Scientist: The target is an RNA-binding protein from a Thermoprotei archaeon: MRGIRNRNTSREDKYGSNTLIILIKRTWHEPAQVHIGKKGITEELIAEIKRQLKKRRVIKVRILPSCIKVLNMDRREIAKRVAEKCNARLAGVRGYTFVIYKV

The starting nanobody, numbered sequentially along its chain, is: QVQLVESGGGLVQPGGSLRLSCAASRSILIAYLVGWYRQAPGKERESVASHRWGRSPEYADSVKGRFTISRDNAKNTVYLQMNSLKPEDTAVYYCTTQYGSRSPPSWGQGTQVTVSS

This is the structural model for those sequences.
Amino acid sequence: MRGIRNRNTSREDKYGSNTLIILIKRTWHEPAQVHIGKKGITEELIAEIKRQLKKRRVIKVRILPSCIKVLNMDRREIAKRVAEKCNARLAGVRGYTFVIYKV
Amino acid sequence: QVQLVESGGGLVQPGGSLRLSCAASRSILIAYLVGWYRQAPGKERESVASHRWGRSPEYADSVKGRFTISRDNAKNTVYLQMNSLKPEDTAVYYCTTQYGSRSPPSWGQGTQVTVSS
């Protein structure tokens, strides 16, 4: 059973759509707020991302070359799993950066 | 490459319990799969327990209700709790992780479990 459906988040997304779209577009043009390095995806990193999301709602994350070397894992998979661990939605992946947002 | 080191094997009487540990050299927080396999002499390696990202743990029919996979992400450690052990559980037990869904798995060296009177 799909217990985590986005029916309610759809309604909230609609109320904030214009603002969210603007924030996402702006965030793509800013330096990444969080970098994922050679330690990889740790609980400490997830906690830092959650703190940033409380302040900014939308953040850009960069996956450093040292992380890619360590994980041997597709960057899109990294982005999706980080978003899930942060209870956030994935807006997109561009190269070795991705943008996530809090609903 | 992640290195995996199993421990906690040994000799135990039927009906007994053991807890296997698998220490990973890297964070397993977002790994696609963590799991345990075993191989008895003269037999093929078989899956015992696995936990895939976003899914419930899965178990071989022969161990359901007796074995439990778990993990401690802060310690980068995967566990296999083995209760009500039987002689047919005697095998070398291997830990595995797979970080990406299409990445090759990493394997440990194994730990011997022997269930005998």

Colleague: All the structures and outcomes here are model predictions, and none has been tested experimentally.

Scientist: Is changing the nanobody's isoleucine 30 to phenylalanine and tryptophan 53 to phenylalanine an upgrade?

Colleague: No, a large predicted downgrade. In the starting design, Ile30 in CDR1 rests against the target's Ile41, Met73 and Arg81. Trp53 in CDR2 lies on the target's helical Arg81, Glu84 and Lys85, and hydrogen-bonds to Glu84. The mutant has no reliable placement, and either substitution could be responsible.

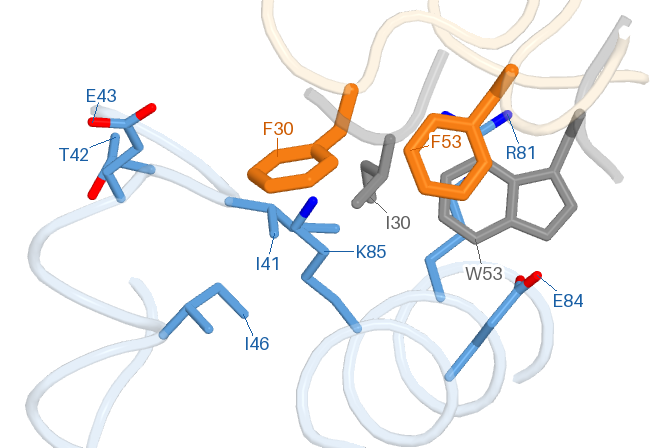
Isoleucine 30 to phenylalanine and tryptophan 53 to phenylalanine, with old side chains gray, new ones orange, and target residues including Ile41, Arg81 and Glu84 blue. These views use one predicted model apiece and draw its polar contacts as dashes; a bond that most other predictions lack is treated as absent in the text.

Scientist: Real talk, is arginine 26 to methionine with serine 103 to arginine bad news for binding?

Colleague: No, good news: predicted binding rises. Flexible, nonpolar Met26 in CDR1 keeps the contact with the target's Val70 and adds Leu71. In CDR3, Ser103 hydrogen-bonds to the backbone of the target's Asn72, while the longer Arg103 both bonds to that residue and packs against it. Either could help, and both enter the running best.

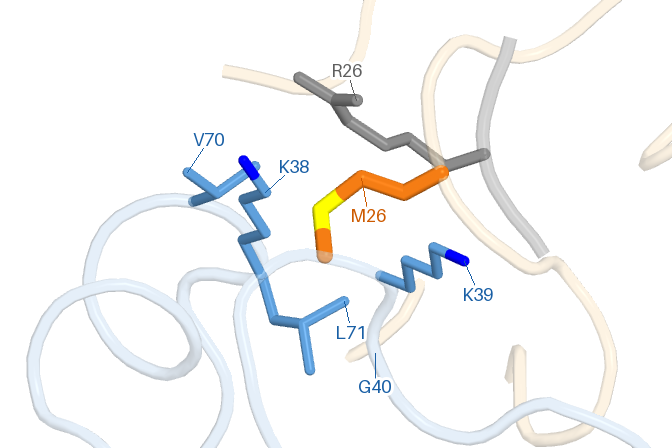
Arginine 26 to methionine beside the target's Lys39, Val70 and Leu71.

Scientist: Is the mutant with tyrosine 32 to glutamine and serine 101 to threonine an improvement over the running best?

Colleague: Yes, a predicted improvement. Tyr32 in CDR1 only grazes the target's Arg81, whereas glutamine's amide hydrogen-bonds to it. Thr101 in CDR3 keeps serine's bonds to the target's Glu77 and adds one to Arg81, although the binder's Tyr99 loses its backbone bond to that arginine. Both substitutions are carried forward, with the credit undivided.

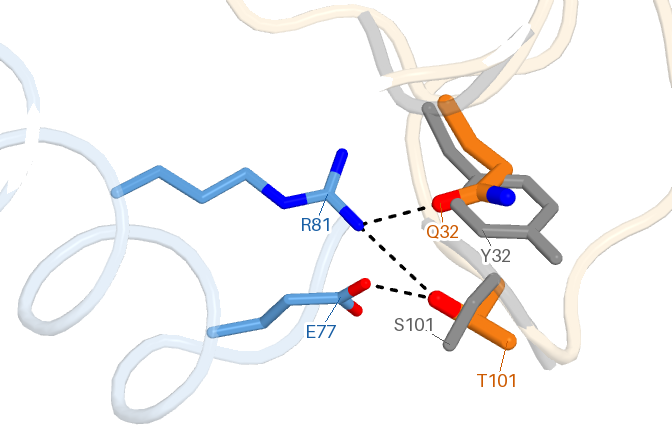
Tyrosine 32 to glutamine and serine 101 to threonine near the target's Glu77 and Arg81.

Scientist: Can threonine 101 to tyrosine with arginine 103 to glutamine be regarded as beneficial?

Colleague: No, it is predicted to be highly detrimental. Gln103 still bonds to and packs against the target's Asn72. But Tyr101 makes no lasting contact, giving up the bonds to the target's Glu77 and Arg81, and the binder's Tyr99 loses the target's Met73. The bulky ring at 101 is the likelier cause, though it isn't isolated.

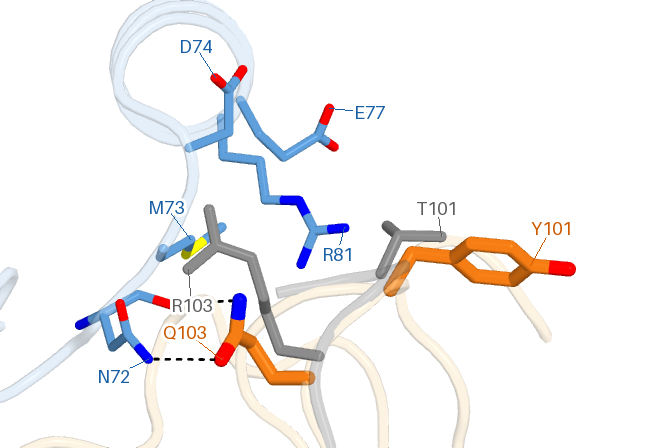
Threonine 101 to tyrosine and arginine 103 to glutamine with the target's Asn72, Glu77 and Arg81.

Scientist: Does alanine 31 to glycine with tyrosine 99 to glutamate give a stronger or weaker binder than the running best?

Colleague: Much weaker, by prediction, with no dependable pose. Ala31 only brushes the target's Arg81, but Tyr99 covers the target's nonpolar Leu71 and Met73. A carboxylate probably suits that patch poorly, and glycine may also loosen CDR1.

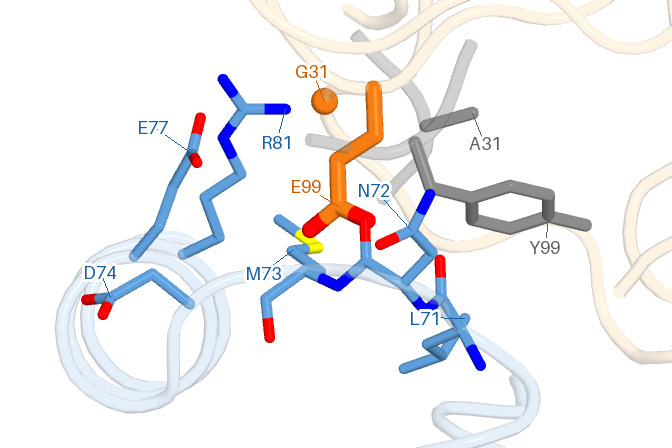
Alanine 31 to glycine and tyrosine 99 to glutamate, laid onto the earlier design's pose near the target's Leu71, Met73 and Arg81.

Scientist: Compared with the running best, does tryptophan 53 to asparagine improve binding?

Colleague: No, predicted binding declines sharply. Trp53 spreads across the target's Arg81, Glu84 and Lys85, whose long side chains offer hydrocarbon surface beneath their charged tips. A small amide presumably cannot cover that, and this substitution alone leaves the model without a convincing pose.

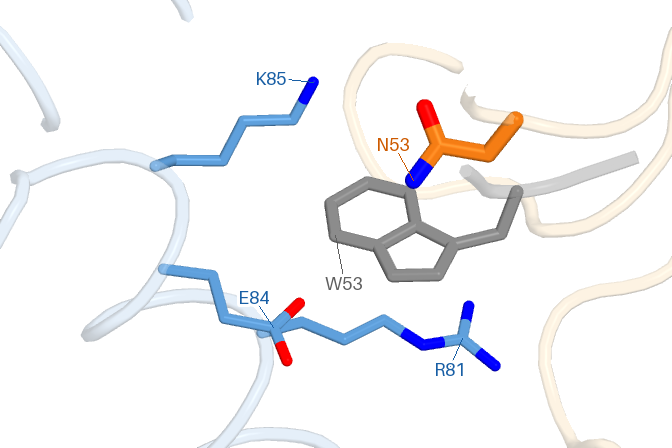
Tryptophan 53 to asparagine opposite the target's Arg81, Glu84 and Lys85.

Scientist: Is glutamine 32 to proline with arginine 103 to serine an upgrade?

Colleague: No, a steep predicted downgrade, with no trustworthy placement. Proline lacks the amide that bonds to the target's Arg81 and may distort CDR1. Serine is the starting residue at 103, without arginine's packing on the target's Asn72. Their effects can't be separated.

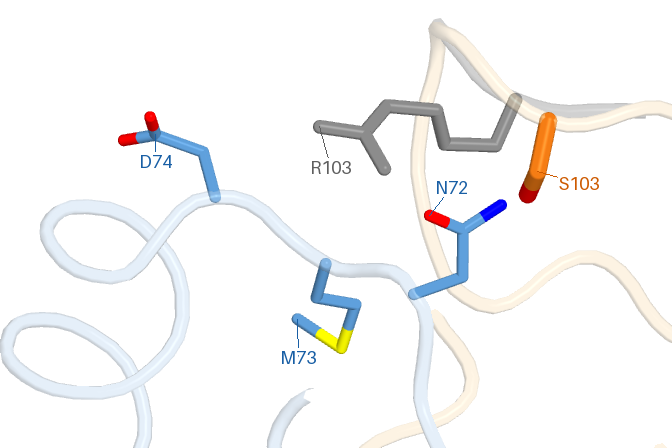
Arginine 103 to serine beside the target's Asn72, Met73 and Asp74.

Scientist: Real talk, is tryptophan 53 to phenylalanine on its own bad news?

Colleague: Yes, predicted binding suffers badly. Yet Phe53 still touches the target's Arg81, Glu84 and Lys85, and the binder's Tyr99 even regains its backbone bond to Arg81. The contacts don't explain the loss, though the smaller ring may cover the helix less fully.

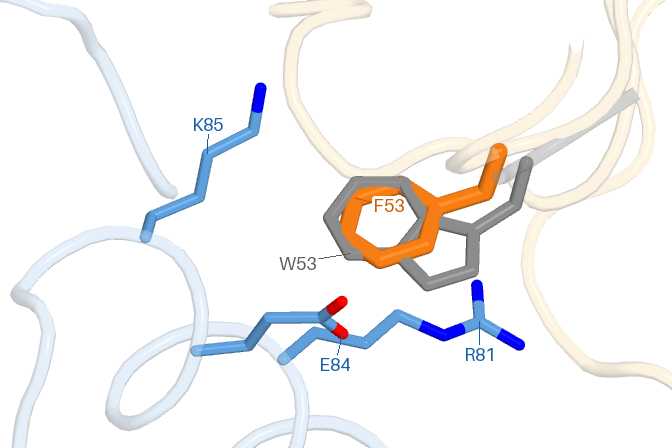
Tryptophan 53 to phenylalanine against the target's Arg81, Glu84 and Lys85.

Scientist: Is the arginine 103 to tyrosine mutant an improvement over the running best?

Colleague: Yes, the model predicts an improvement. Arg103 engages only the target's Asn72. Tyrosine gives up that hydrogen bond but packs on both Asn72 and Met73 and bonds to the target's Asp74, while the binder's Thr101 gains packing on the target's Glu77. A flat ring with a polar tip seems to suit this mixed loop, and Tyr103 joins the running best.

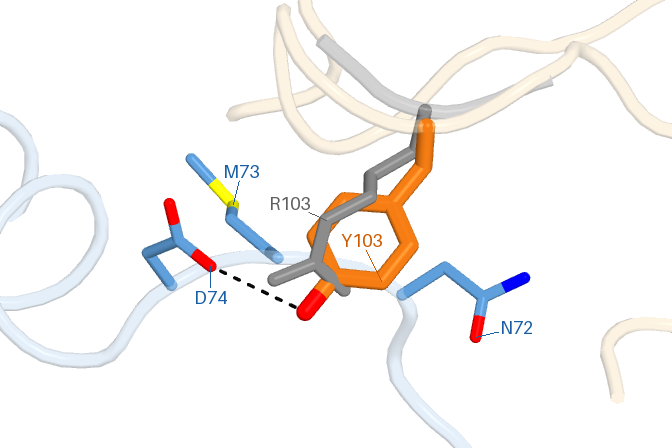
Arginine 103 to tyrosine alongside the target's Asn72, Met73 and Asp74.

Scientist: Can serine 27 to leucine with glutamine 32 to alanine be regarded as beneficial?

Colleague: No, it is very detrimental in the prediction, and the pose becomes uncertain. Ser27 sits close against a target loop, pairing backbones with Lys39, hydrogen-bonding to the backbone of Ile41 and touching Thr42. Leucine has no hydroxyl and may crowd that spot, while Ala32 cannot make glutamine's bond to the target's Arg81.

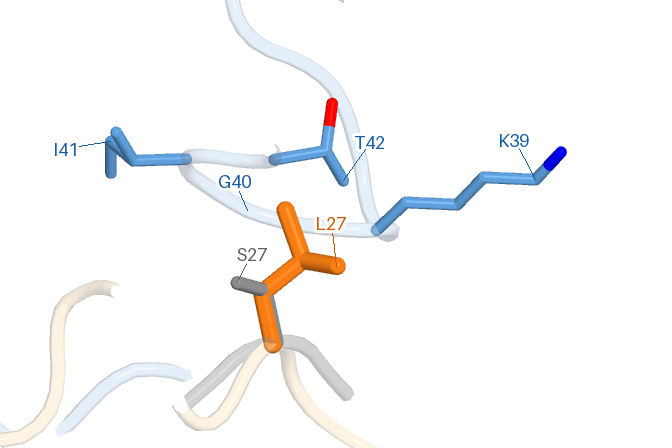
Serine 27 to leucine, laid onto the earlier design's pose by the target's Lys39, Ile41 and Thr42.

Scientist: Is the mutant with isoleucine 30 to leucine and glycine 100 to valine stronger or weaker?

Colleague: Far weaker, as modelled, and it can't be placed with confidence. Gly100 in CDR3 makes a backbone-to-backbone hydrogen bond with the target's Asn72, a close approach that valine might obstruct. Leucine stays nonpolar but branches differently from Ile30, so it may fit the target's Ile41 and Met73 less well.

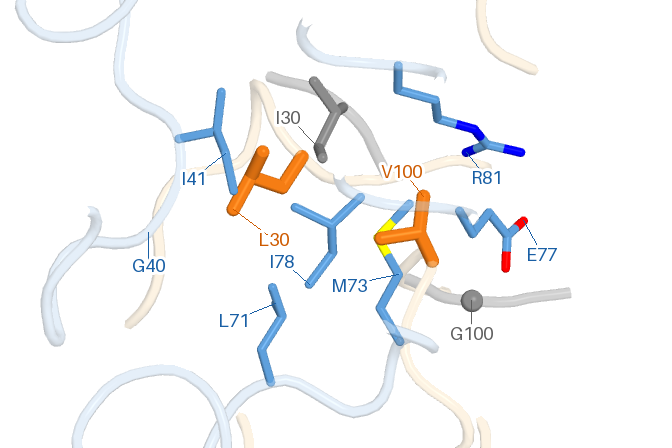
Isoleucine 30 to leucine and glycine 100 to valine, laid onto the earlier design's pose near the target's Ile41, Met73 and Arg81.

Scientist: Against the running best, does leucine 29 to valine with tyrosine 99 to aspartate improve binding?

Colleague: No, computed binding drops a long way, with no settled pose. Leu29 in CDR1 spans the target's Ile41, Thr42, Glu43 and Lys85, and valine has less reach. Asp99 again puts an acid where a ring covers the target's Leu71 and Met73. Both acids are suspect, but each comes with another substitution.

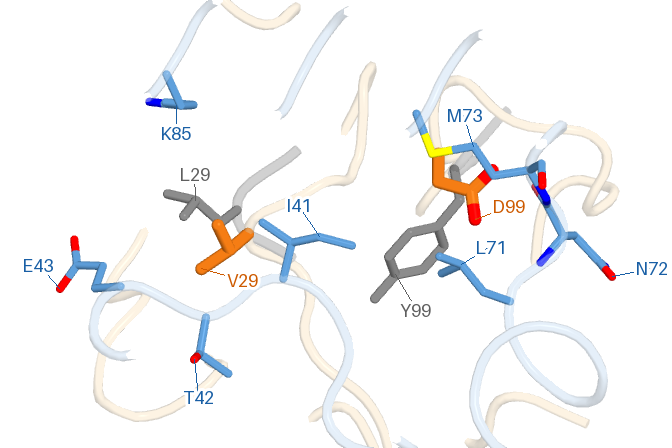
Leucine 29 to valine and tyrosine 99 to aspartate, laid onto the earlier design's pose by the target's Ile41, Leu71, Met73 and Lys85.

Scientist: Is isoleucine 30 to phenylalanine with tyrosine 103 to glycine an upgrade?

Colleague: No, a major predicted downgrade, without a credible pose. Glycine removes the side chain that engages the target's Asn72, Met73 and Asp74. Phenylalanine may also be too large for the space Ile30 fills between the target's Ile41, Met73 and Arg81.

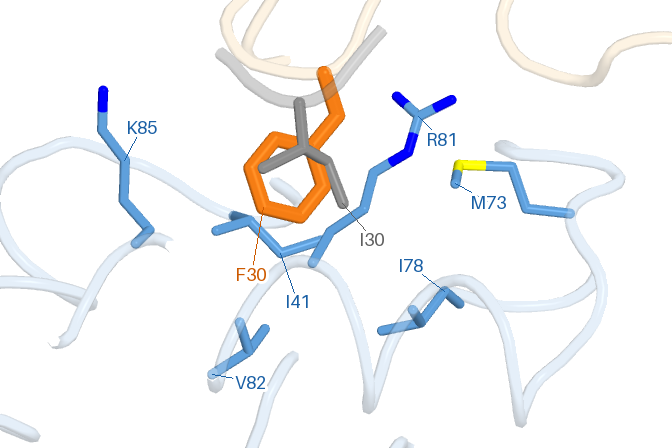
Isoleucine 30 to phenylalanine among the target's Ile41, Met73, Ile78 and Arg81.

Scientist: Real talk, is methionine 26 to arginine with glutamine 32 to tyrosine bad news?

Colleague: Yes, predicted binding suffers. Both restore starting residues. Arg26 bonds to the backbones of the target's Val70 and Leu71, but keeps only Leu71 of methionine's packing on Lys39, Val70 and Leu71. Tyr32 leans on the target's Arg81 instead of bonding to it. The binder's Tyr99 trades the target's Leu71 for Asn72 and a backbone bond to Arg81. The new hydrogen bonds apparently don't repay the losses.

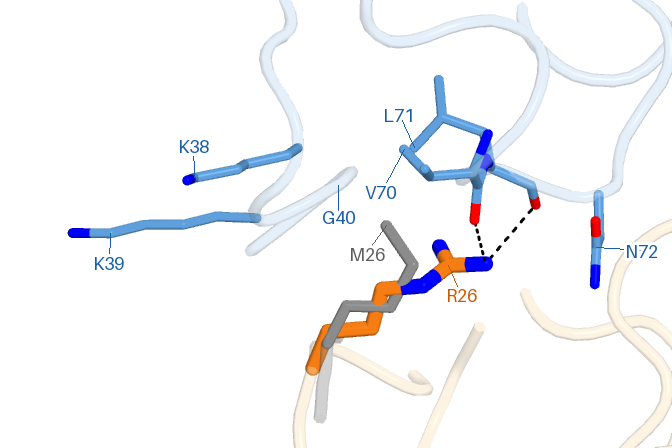
Methionine 26 to arginine near the target's Lys39, Val70 and Leu71.

Scientist: With Tyr103 now in place, is tryptophan 53 to phenylalanine an improvement over the running best?

Colleague: No, it's a predicted step backward, though a smaller one than before. Phe53 again keeps the target's Arg81, Glu84 and Lys85, and the binder's Tyr99 gains the backbone bond to Arg81, while its Met26 loses the target's Lys39. The contacts say little, but tryptophan is favored in both backgrounds.

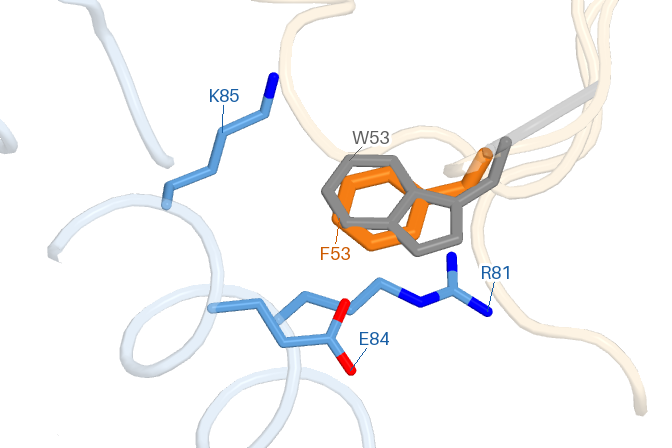
Tryptophan 53 to phenylalanine beside the target's Arg81, Glu84 and Lys85.

Scientist: Can leucine 29 to valine with isoleucine 30 to proline be regarded as beneficial?

Colleague: No, the prediction is strongly detrimental. Val29 gains a backbone bond to the target's Lys85 but loses Glu43. Pro30 keeps its backbone bond to the target's Arg81, yet packs only on Ile41, no longer on Met73 or Arg81. The binder's Met26 and Ser27 also lose the target's Lys39, and Trp53 loses Arg81, suggesting that these shorter side chains unsettle their neighbors.

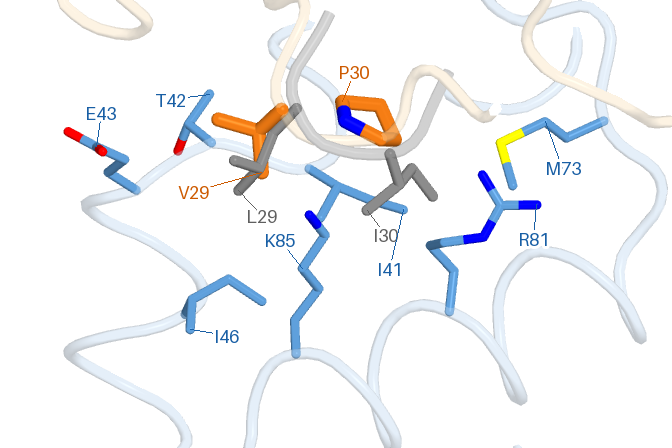
Leucine 29 to valine and isoleucine 30 to proline with the target's Ile41, Glu43, Met73, Arg81 and Lys85.

Scientist: Does isoleucine 30 to methionine with tyrosine 103 to isoleucine make a stronger or weaker binder?

Colleague: A much weaker one is predicted, with no clear placement. Methionine lacks the compact, branched shape that Ile30 presents to the target's Ile41 and Met73. Ile103 has neither tyrosine's ring nor a hydroxyl for the target's Asp74. Staying hydrophobic seems insufficient in at least one of these places.

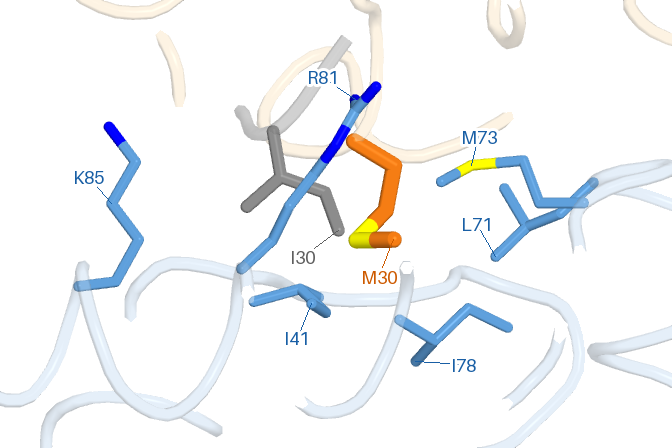
Isoleucine 30 to methionine near the target's Ile41, Met73, Ile78 and Arg81.

Scientist: Compared with the running best, does alanine 31 to aspartate with tyrosine 103 to lysine improve binding?

Colleague: No, predicted binding falls heavily. The charges look complementary, with Asp31 near the target's Arg81 and Lys103 near its Asp74, but no reliable pose emerges. Losing tyrosine's packing on the target's Asn72 and Met73 may matter, as may placing a charge at 31.

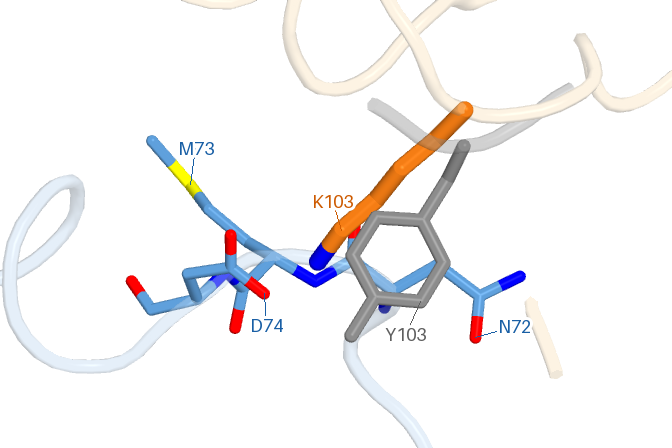
Tyrosine 103 to lysine, laid onto the earlier design's pose beside the target's Asn72, Met73 and Asp74.

Scientist: Is threonine 101 to serine an upgrade?

Colleague: No, more of a predicted sidegrade. Serine keeps the backbone and side-chain hydrogen bonds to the target's Glu77 and loses only the packing against it, so the small hydroxyl seems to be what counts. That hints that Gln32 drove the earlier joint gain, though the background differs. The running best keeps Thr101.

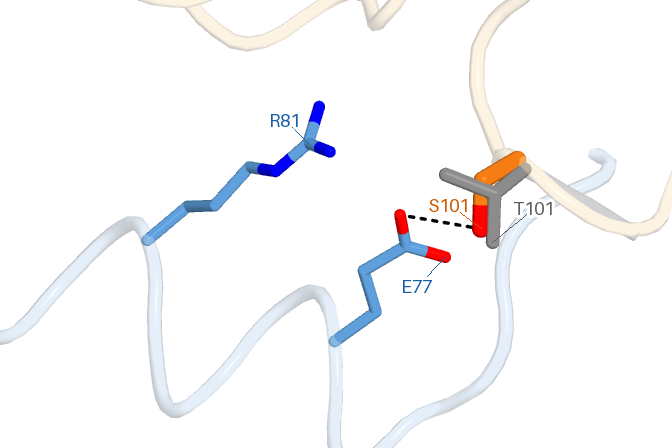
Threonine 101 to serine near the target's Glu77 and Arg81.

Scientist: Which design is best overall?

Colleague: The one carrying Met26, Gln32, Thr101 and Tyr103. It is predicted to bind far better than the start, with a moderately confident interface. Its sequence is: QVQLVESGGGLVQPGGSLRLSCAASMSILIAQLVGWYRQAPGKERESVASHRWGRSPEYADSVKGRFTISRDNAKNTVYLQMNSLKPEDTAVYYCTTQYGTRYPPSWGQGTQVTVSS

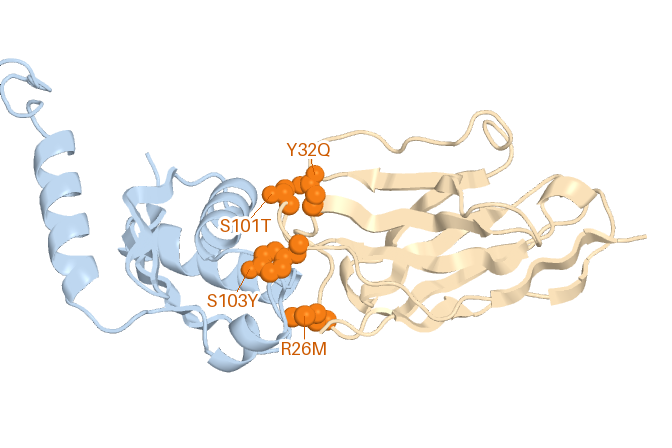
The whole final complex, with the target pale blue, the binder pale orange and the side chains that differ from the start as orange spheres.

Scientist: So what does this target want from a binder?

Colleague: The predictions favor close nonpolar packing edged with hydrogen bonds. In CDR1, that means methionine at 26 against the target's Val70 and Leu71, a small serine at 27 against the backbone of its Lys39 and Ile41, leucine at 29 and isoleucine at 30 around its Ile41, and glutamine at 32 for its Arg81. In CDR2, they favor tryptophan at 53 across the target's Arg81, Glu84 and Lys85.

In CDR3, they favor tyrosine at 99 over the target's Leu71 and Met73, glycine at 100 beside its Asn72, and serine or threonine at 101 for its Glu77. The binder's Arg102, never varied, forms a salt bridge with the target's Asp74, and tyrosine at 103 bonds to that aspartate while covering Asn72 and Met73.

The clearest thing to avoid is shrinking Trp53, even to phenylalanine. The predictions also lean against reshaping 29 or 30, bulk at 27, 100 or 101, acids at 99 and giving up the ring at 103, though those warnings rest largely on paired substitutions.